Engineer: The target is 4,4'-diapophytoene synthase from Staphylococcus, possibly just one domain of it.

Target sequence: MNQLERDYNHCHNIMKEHSKTFSYAFDFLDLKRKKAIWAIYAVCRIIDDSIDKYKDLEQLNGIARDLDVIYSDCDYIQAYQSDAAIMNALSNTLNTYSIPKKPFESLIQYVKEDLVLKEMKN

Starting antibody Fv, numbered sequentially along each chain: VH: DVQLQESGPGLVKPSQSLSLTCSVTGYSITSGYDSSWIRQFPGNKLEWMGYIDYEGKKLFNPSLKSRFSITRDTSKNQFFLKLNSVTTEDTATYYCTRETRRLSALDFWGQGTSVTVSS VL: DIQLTQTTSSLSASLGDRVTISCRASQDVNLYLNWYQQKPDGTVKLLIYYDDILYSGVPSRFTASGSGRDYSLAISNLEQEDIATYFCQQNYDDVQTFGGGTKLEIK

Modelled complex:
């Protein structure tokens, strides 16, 4: 099994661990669309899980930088600062599908604002 | 511009070792790209020999594992092939190539260097 | 190892024709099937990767499709520059393998 297939399996496992029912809802799709959904879901999942302020602000910033890399000129791939498997899978998904960056950026901004508010209340 | 260039001897005697260099320009071999060796036998058959990834981890074709190795010099942006105990069956054109996980494909190839194993 | 079979070793066609080159894997390769062009001078270029995705800079007259074990490359509106040998390659398994090649000649 090649490295990219292992990366997509990692994304799939993240989705299954979060909701087996949600994962089942996509079983009827062709393989390429299923893999794309796994990658998109996994990115959203790690952004959401960054809501734990003590561990995840640094991770959230790493995710944001990795997304900037993926959506820019993809000819030069650098070491990722976050989950490399998820970022490799998403990078491959973007070769097939035009997935807008802005929803990810909006989610990141929302989580950052929530983390700042929690720190102020402590 | 991305370029890979093979260099080394074109003639090697049986039982000796073959050593080849791939010189890379236009990108860094430590920047998310895997470095591979492919050979093409007379009659056009292509064989994947193995890679060294951007972190230095290696995977070799099991058929060559005991005789074959890849090393690199990151300061010179070069990677190397060594094949021990060669026979006439190792006569081939040798290519160095680049791979990225994003494509899962060999997107740049060197020009190839011909190696003959003969007495 | 996964064996790739290109049953047609040589094709002859005319300028402007459409040709199709087939590649059959000994087991499912899960869309990890790539196509390369080798020119007569030995230079090799990636054409299509991950089943059907056209590599940057490759003319759109190159197309591909497939699933499971069966994959094909199509070249439309053949041009003189298309004289080459075409190889399929699987990268599903850790050990990568190539088809035997299909040599395309123009008339």
């Amino acid at each position: 099994m090649n490295q990219l297939e292992r990366d997509y399996n990692h994304c799939h496992n993240i989705m299954k661990e979060h909701s087996k029912t949600f994962s089942y809802a996509f079983d009827f799709l062709d393989l390429k669309r299923k893999k794309a959904i796994w990658a998109i879901y996994a990115v959203c999942r790690i952004i959401d899980d960054s809501i734990d302020k003590y561990k995840d602000l640094e991770q959230l910033n790493g995710i944001a930088r990795d997304l900037d890399v993926i959506y820019s000129d993809c000819d030069y791939i650098q070491a990722y600062q976050s989950d490399a498997a998820i970022m490799n899978a998403l990078s491959n998904t973007l070769n097939t599908y035009s997935i807008p960056k802005k929803p990810f950026e909006s989610l990141i901004q929302y989580v950052k604002e929530d983390l700042v508010l929690k720190e102020m209340k402590n | 511009d991305v370029q890979l260039q093979e260099s080394g001897p074109g003639l090697v005697k049986p039982s000796q070792s073959l050593s080849l260099t791939c010189s890379v320009t236009g990108y860094s071999i430590t920047s998310g790209y895997d470095s591979s060796w492919i050979r093409q036998f007379p009659g056009n058959k292509l064989e994947w020999m193995g890679y060294i990834d951007y972190e230095g981890k290696k995977l070799f074709n099991p058929s060559l594992k005991s005789r074959f190795s890849i090393t690199r010099d990151t300061s010179k942006n070069q990677f190397f092939l060594k094949l021990n105990s060669v026979t006439t069956e190792d006569t081939a054109t040798y290519y160095c190539t680049r791979e990225t996980r994003r494509l899962s494909a060999l997107d740049f190839w060197g020009q190839g260097t011909s190696v003959t194993v003969s007495s | 190892d996964i064996q790739l079979t290109q049953t047609t070793s040589s094709l002859s066609a005319s300028l402007g024709d459409r040709v199709t080159i087939s590649c059959r894997a000994s087991q499912d390769v899960n869309l990890y099937l790539n196509w390369y062009q080798q020119k007569p001078d030995g230079t090799v270029k990636l054409l299509i990767y991950y089943d059907d995705i056209l590599y940057s800079g490759v003319p759109s007259r190159f197309t591909a499709s497939g699933s499971g074990r069966d994959y094909s490359l199509a070249i439309s509106n053949l041009e003189q520059e298309d004289i080459a040998t075409y190889f399929c390659q699987q990268n599903y398994d850790d050990v990568q393998t190539f088809g035997g090649g299909t040599k395309l000649e123009i008339k």

Analyst: The structures and binding effects are all computed, not measured, and may be mistaken.

Engineer: If the light chain carries L to E at position 31 and Y to W at position 32, does binding get stronger?

Analyst: Yes, it is predicted to, and this mutant becomes the parent. Light-chain W32 keeps the tyrosine's hydrogen bond to target E5, and its larger ring reaches target Y8 as well as N2 and L4. Light-chain E31 still lies against target K32 but gives up target L31. Broader aromatic contact may help, though neither swap can be credited alone.

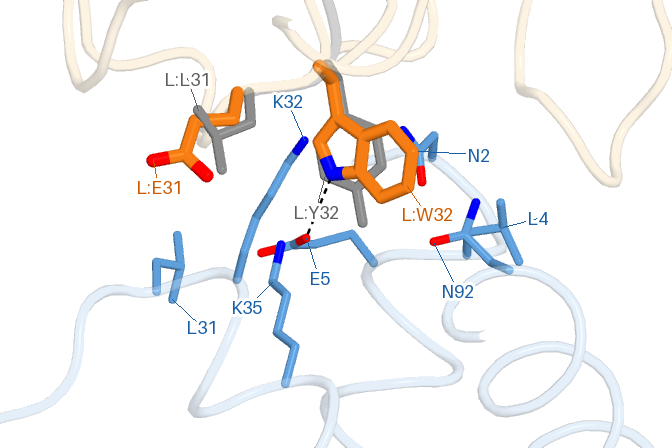
Light-chain L to E at 31 and Y to W at 32 near target E5, L31 and K32, with old side chains gray, new ones orange and target residues blue. These views use one predicted model apiece and draw its polar contacts as dashes; the text follows the consensus of the predictions, so the two can differ.

Engineer: Is it a worse binder than the parent after light-chain Y to K at position 50 and N to P at position 91?

Analyst: Yes, far worse in the predictions. The parent's backbone hydrogen bonds, from position 50 to target K32 and from 91 to target N2, give way to a pose too uncertain to read. A lysine might repel target K32 and K35, or proline might distort CDR-L3.

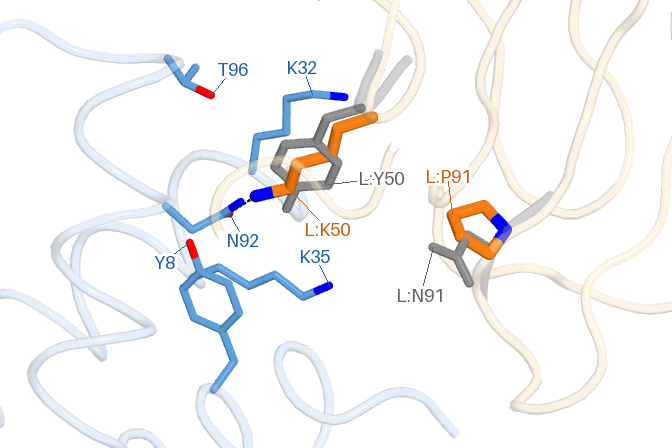
Light-chain Y to K at 50 and N to P at 91, with target K32 and K35.

Engineer: Do light-chain N to D at position 30 and W to Y at position 32 improve complementarity?

Analyst: No, modelled binding worsens sharply. Light-chain N30 hydrogen-bonds to target E5 and rests against target L31, whereas aspartate loses the bond and only grazes the leucine. The tyrosine bonds to target E5 and K35 but lacks tryptophan's reach to Y8. An acid near E5 is a plausible liability, though the smaller ring may also cost something.

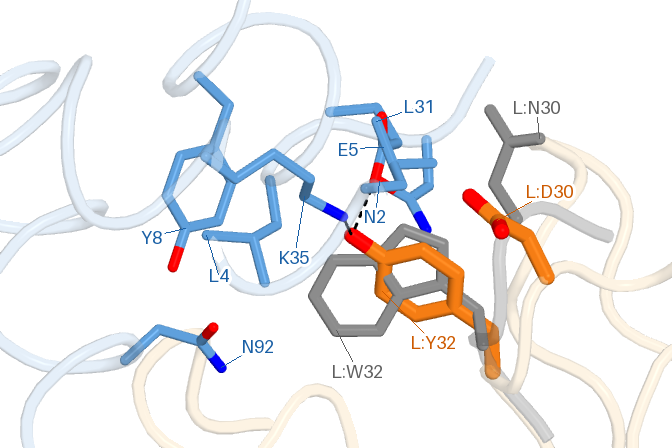
Light-chain N to D at 30 and W to Y at 32, with target E5, Y8, L31 and K35.

Engineer: Say whether heavy-chain D to N at position 34 raises binding.

Analyst: It doesn't; predicted binding is flat, so the parent stays. This CDR-H1 aspartate has no stable target contact, and asparagine merely brushes target Q3. Its charge seems to matter little.

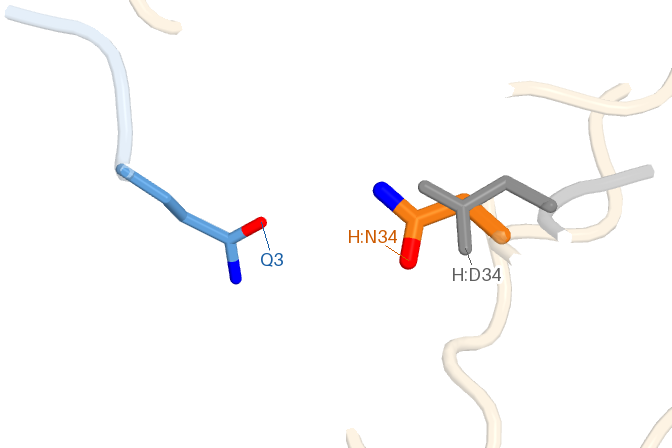
Heavy-chain D to N at 34, with target Q3.

Engineer: With heavy-chain G to L at position 32 and light-chain D to W at position 94, would binding strengthen?

Analyst: No, it is expected to weaken. The leucine settles against target I77 and Q78, where glycine only skims Y76 and I77. The aspartate lightly contacts target M1, N2 and R6, and tryptophan keeps only a faint touch on M1. Losing an acid near R6 may hurt, as might replacing a flexible glycine.

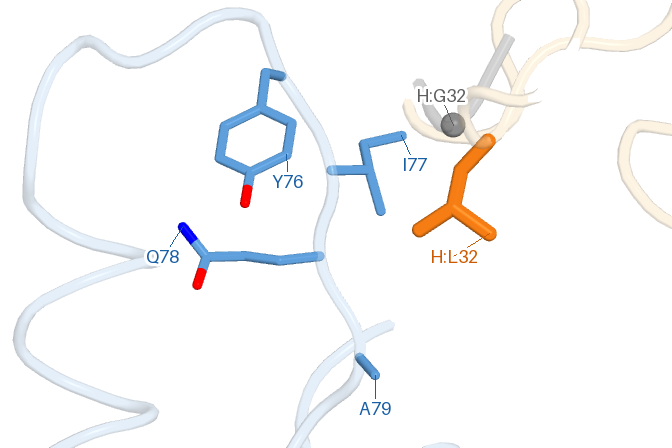
Heavy-chain G to L at 32, with target Y76, I77 and Q78.

Engineer: Does light-chain Y to S at position 50 leave a poorer binder?

Analyst: No, it is predicted to bind about the same, and the swap isn't kept. The ring's contact with target K32 goes, but the backbone hydrogen bond survives, and light-chain E31 and D51 gain salt bridges to that lysine. These may make up for the ring.

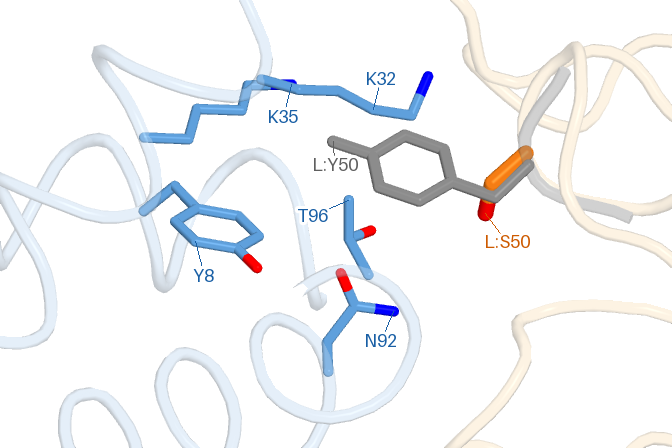
Light-chain Y to S at 50, with target K32 and K35.

Engineer: Is the fit better with light-chain D to Y at position 52?

Analyst: No, computed binding is essentially unchanged, so the parent stands. The aspartate's salt bridge to target K32 becomes a ring lying against that lysine. Light-chain E31 and D51 again pick up the charge pairing, which suggests that neighboring acids can substitute for one another.

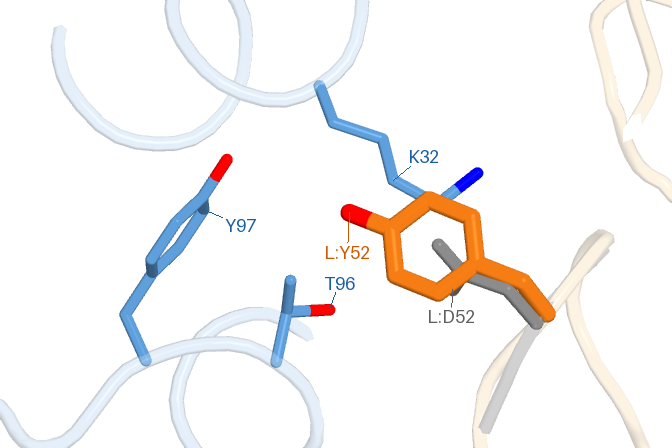
Light-chain D to Y at 52, with target K32, T96 and Y97.

Engineer: Tell me whether heavy-chain Y to V at position 54, with light-chain D to W at position 94, raises binding.

Analyst: It doesn't; it lowers predicted binding. Valine loses the tyrosine's slight touch on target I77, and tryptophan again retains only a glancing contact with target M1. Both mutants containing light-chain W94 fall behind, which casts suspicion on it, although it never appears alone.

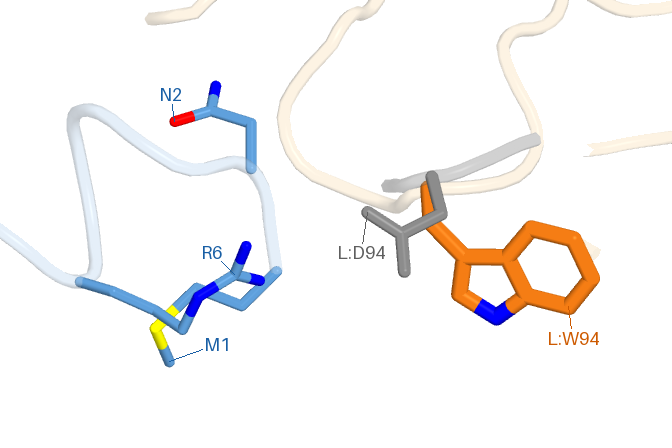
Light-chain D to W at 94, with target M1, N2 and R6.

Engineer: Would light-chain Y to G at position 49 make binding stronger?

Analyst: No, the prediction is weaker binding. This framework tyrosine rests against target N95, and glycine has no side chain to do so. The ring apparently supplies useful surface, and it may also support nearby loops.

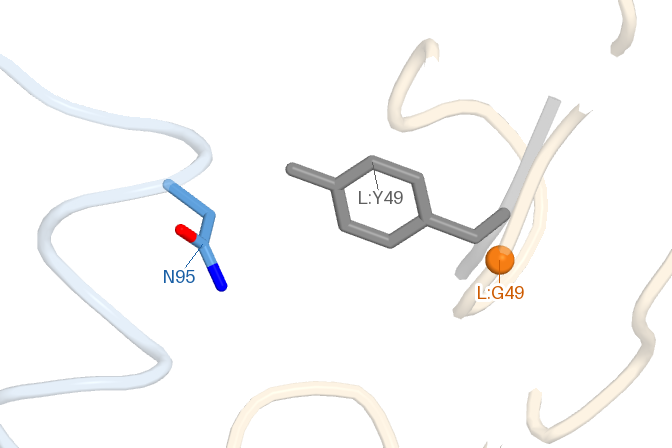
Light-chain Y to G at 49, with target N95.

Engineer: Is binding worse after light-chain N to D at position 91 and Y to E at position 92?

Analyst: Yes, it is modelled as worse. Both positions keep their backbone hydrogen bonds to target N2. But a ring lying against target E5 becomes a negative charge beside it, and light-chain N30 loses its bond to E5. Repulsion is a likely cause, with the blame not separable between the swaps.

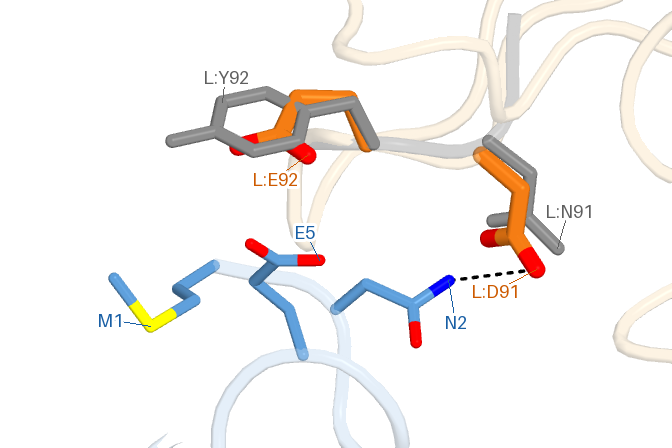
Light-chain N to D at 91 and Y to E at 92, with target M1, N2 and E5.

Engineer: Does light-chain N to R at position 30 improve complementarity?

Analyst: Yes, predicted binding improves, and this is the new parent. The hydrogen bond to target E5 becomes a salt bridge, while the long side chain lies along target E5 and L31. That pairing seems to outweigh having target K35's positive charge nearby, and it fits the poor showing of the mutant with aspartate here.

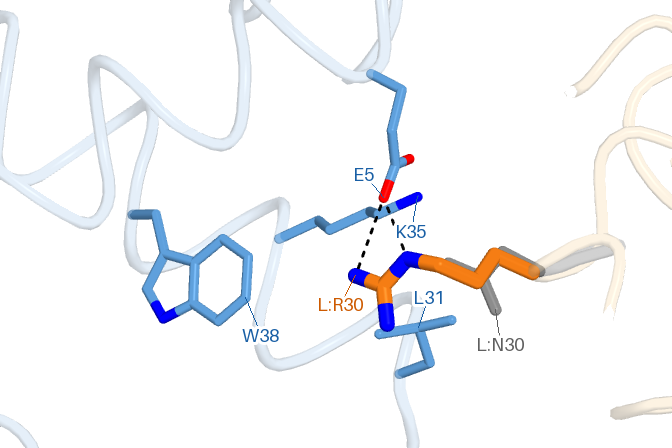
Light-chain N to R at 30, with target E5, L31 and K35.

Engineer: Say whether light-chain E to L at position 31 and I to N at position 53 raise binding.

Analyst: They do in the predictions, and both carry forward. The restored leucine contacts target L31 and K32, where this parent's glutamate meets only L31. In CDR-L2, asparagine trades isoleucine's contact with target N95 and T96 for hydrogen bonds to K32 and T96. Heavy-chain S104 also gains a bond to target N2. Each side chain looks suited to its surroundings, but their shares are unknown.

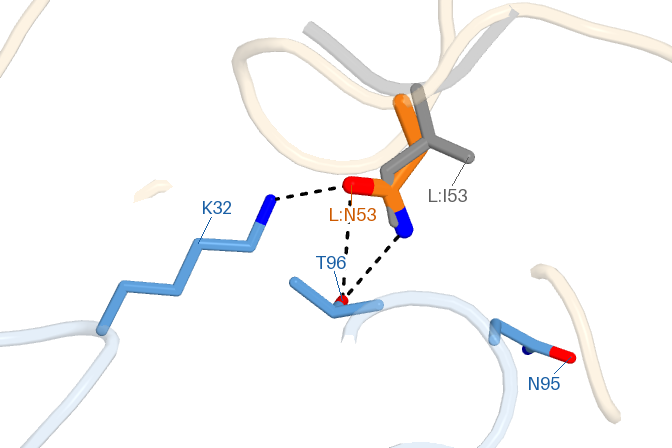
Light-chain I to N at 53, with target K32, N95 and T96.

Engineer: If the light chain takes Y to F at position 49 and Y to W at position 92, does it bind more tightly?

Analyst: No, it is predicted to bind far more weakly. Phenylalanine still meets target N95, and tryptophan keeps the tyrosine's contacts with target M1, N2 and E5. Light-chain R30 loses some contact with target E5 and its backbone bond to K35, but the contacts don't really explain so large a drop.

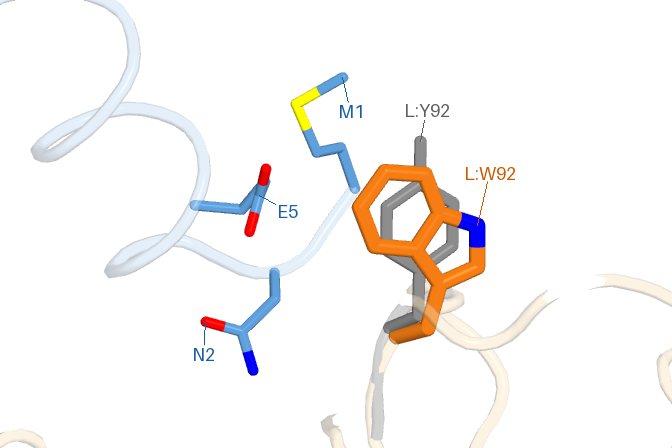
Light-chain Y to W at 92, with target M1, N2 and E5.

Engineer: Is it a weaker binder after light-chain L to T at position 31?

Analyst: Yes, computed binding is weaker. Leucine covers target L31 and K32, while threonine only grazes target K35, and heavy-chain S104 loses its bond to target N2. Threonine is probably too short to span a patch that both leucine and glutamate reach.

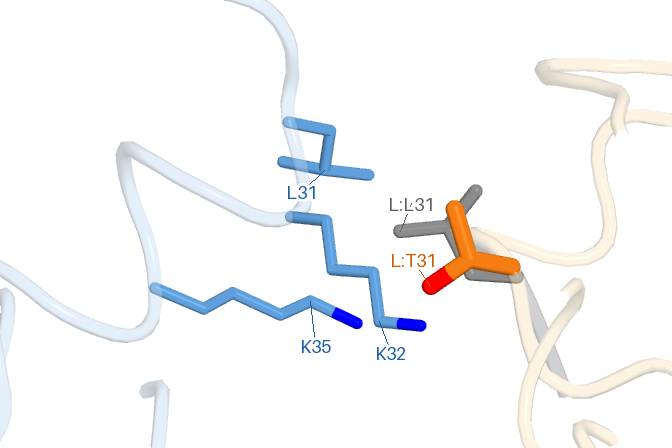
Light-chain L to T at 31, with target L31, K32 and K35.

Engineer: Does heavy-chain Y to G at position 33 improve the fit?

Analyst: No, predicted binding hardly moves, and the swap is left out. The tyrosine's hydrogen bond and close contact with target D75 vanish. Heavy-chain S31 gains a backbone bond to target I77, and heavy-chain Y54 settles against that residue too, so rearrangement may offset the loss.

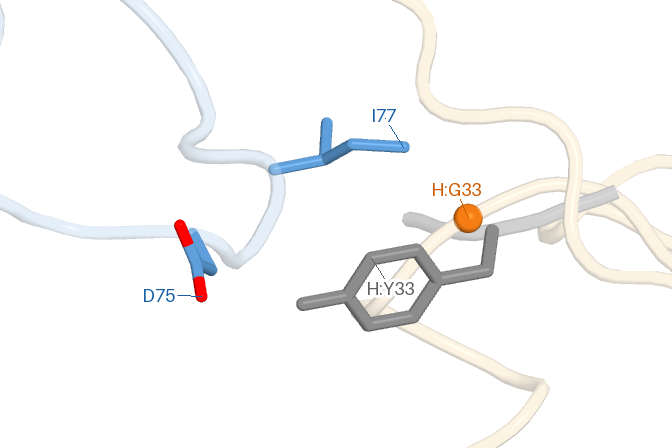
Heavy-chain Y to G at 33, with target D75 and I77.

Engineer: Which design is best overall?

Analyst: The current parent, with light-chain N to R at position 30, Y to W at 32 and I to N at 53. It is predicted to bind far better than the start, with a confidently modelled interface.

Its sequence: VH: DVQLQESGPGLVKPSQSLSLTCSVTGYSITSGYDSSWIRQFPGNKLEWMGYIDYEGKKLFNPSLKSRFSITRDTSKNQFFLKLNSVTTEDTATYYCTRETRRLSALDFWGQGTSVTVSS VL: DIQLTQTTSSLSASLGDRVTISCRASQDVRLWLNWYQQKPDGTVKLLIYYDDNLYSGVPSRFTASGSGRDYSLAISNLEQEDIATYFCQQNYDDVQTFGGGTKLEIK

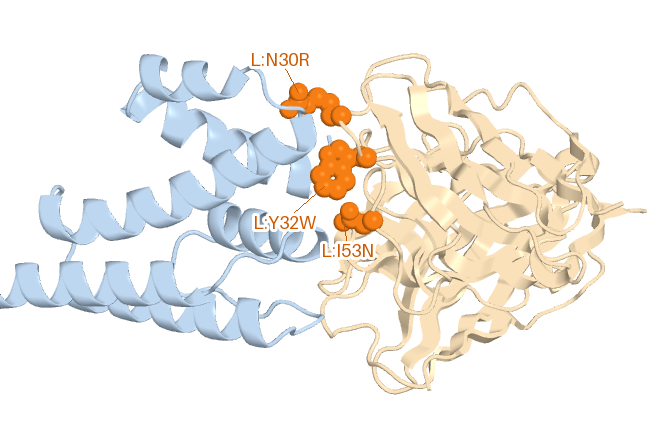
The whole final complex, with the target pale blue, the binder pale orange and side chains that differ from the start as orange spheres.

Engineer: So what does this target want from a binder?

Analyst: The predictions favor a light chain built around target E5, L31 and K32. On that chain they favor arginine at 30 to pair with E5, and leucine at 31 to cover L31 and K32. Tryptophan at 32, reaching target Y8, and asparagine at 53, bonding to target K32 and T96, belong to the best design, though neither is assessed alone. They also favor keeping light-chain Y49 against target N95, and N91 and Y92 along target N2. Heavy-chain R102 adds hydrogen bonds to target S91, N92 and N95, but is never varied.

Light-chain positions 50 and 52 and heavy-chain 33 and 34 each tolerate a swap without predicted gain. The predictions argue against shrinking light-chain 31 or 49 and, from paired swaps only, against acids near target E5 and tryptophan at light-chain 94. The light-chain pairs K50 with P91 and F49 with W92 are strongly disfavored.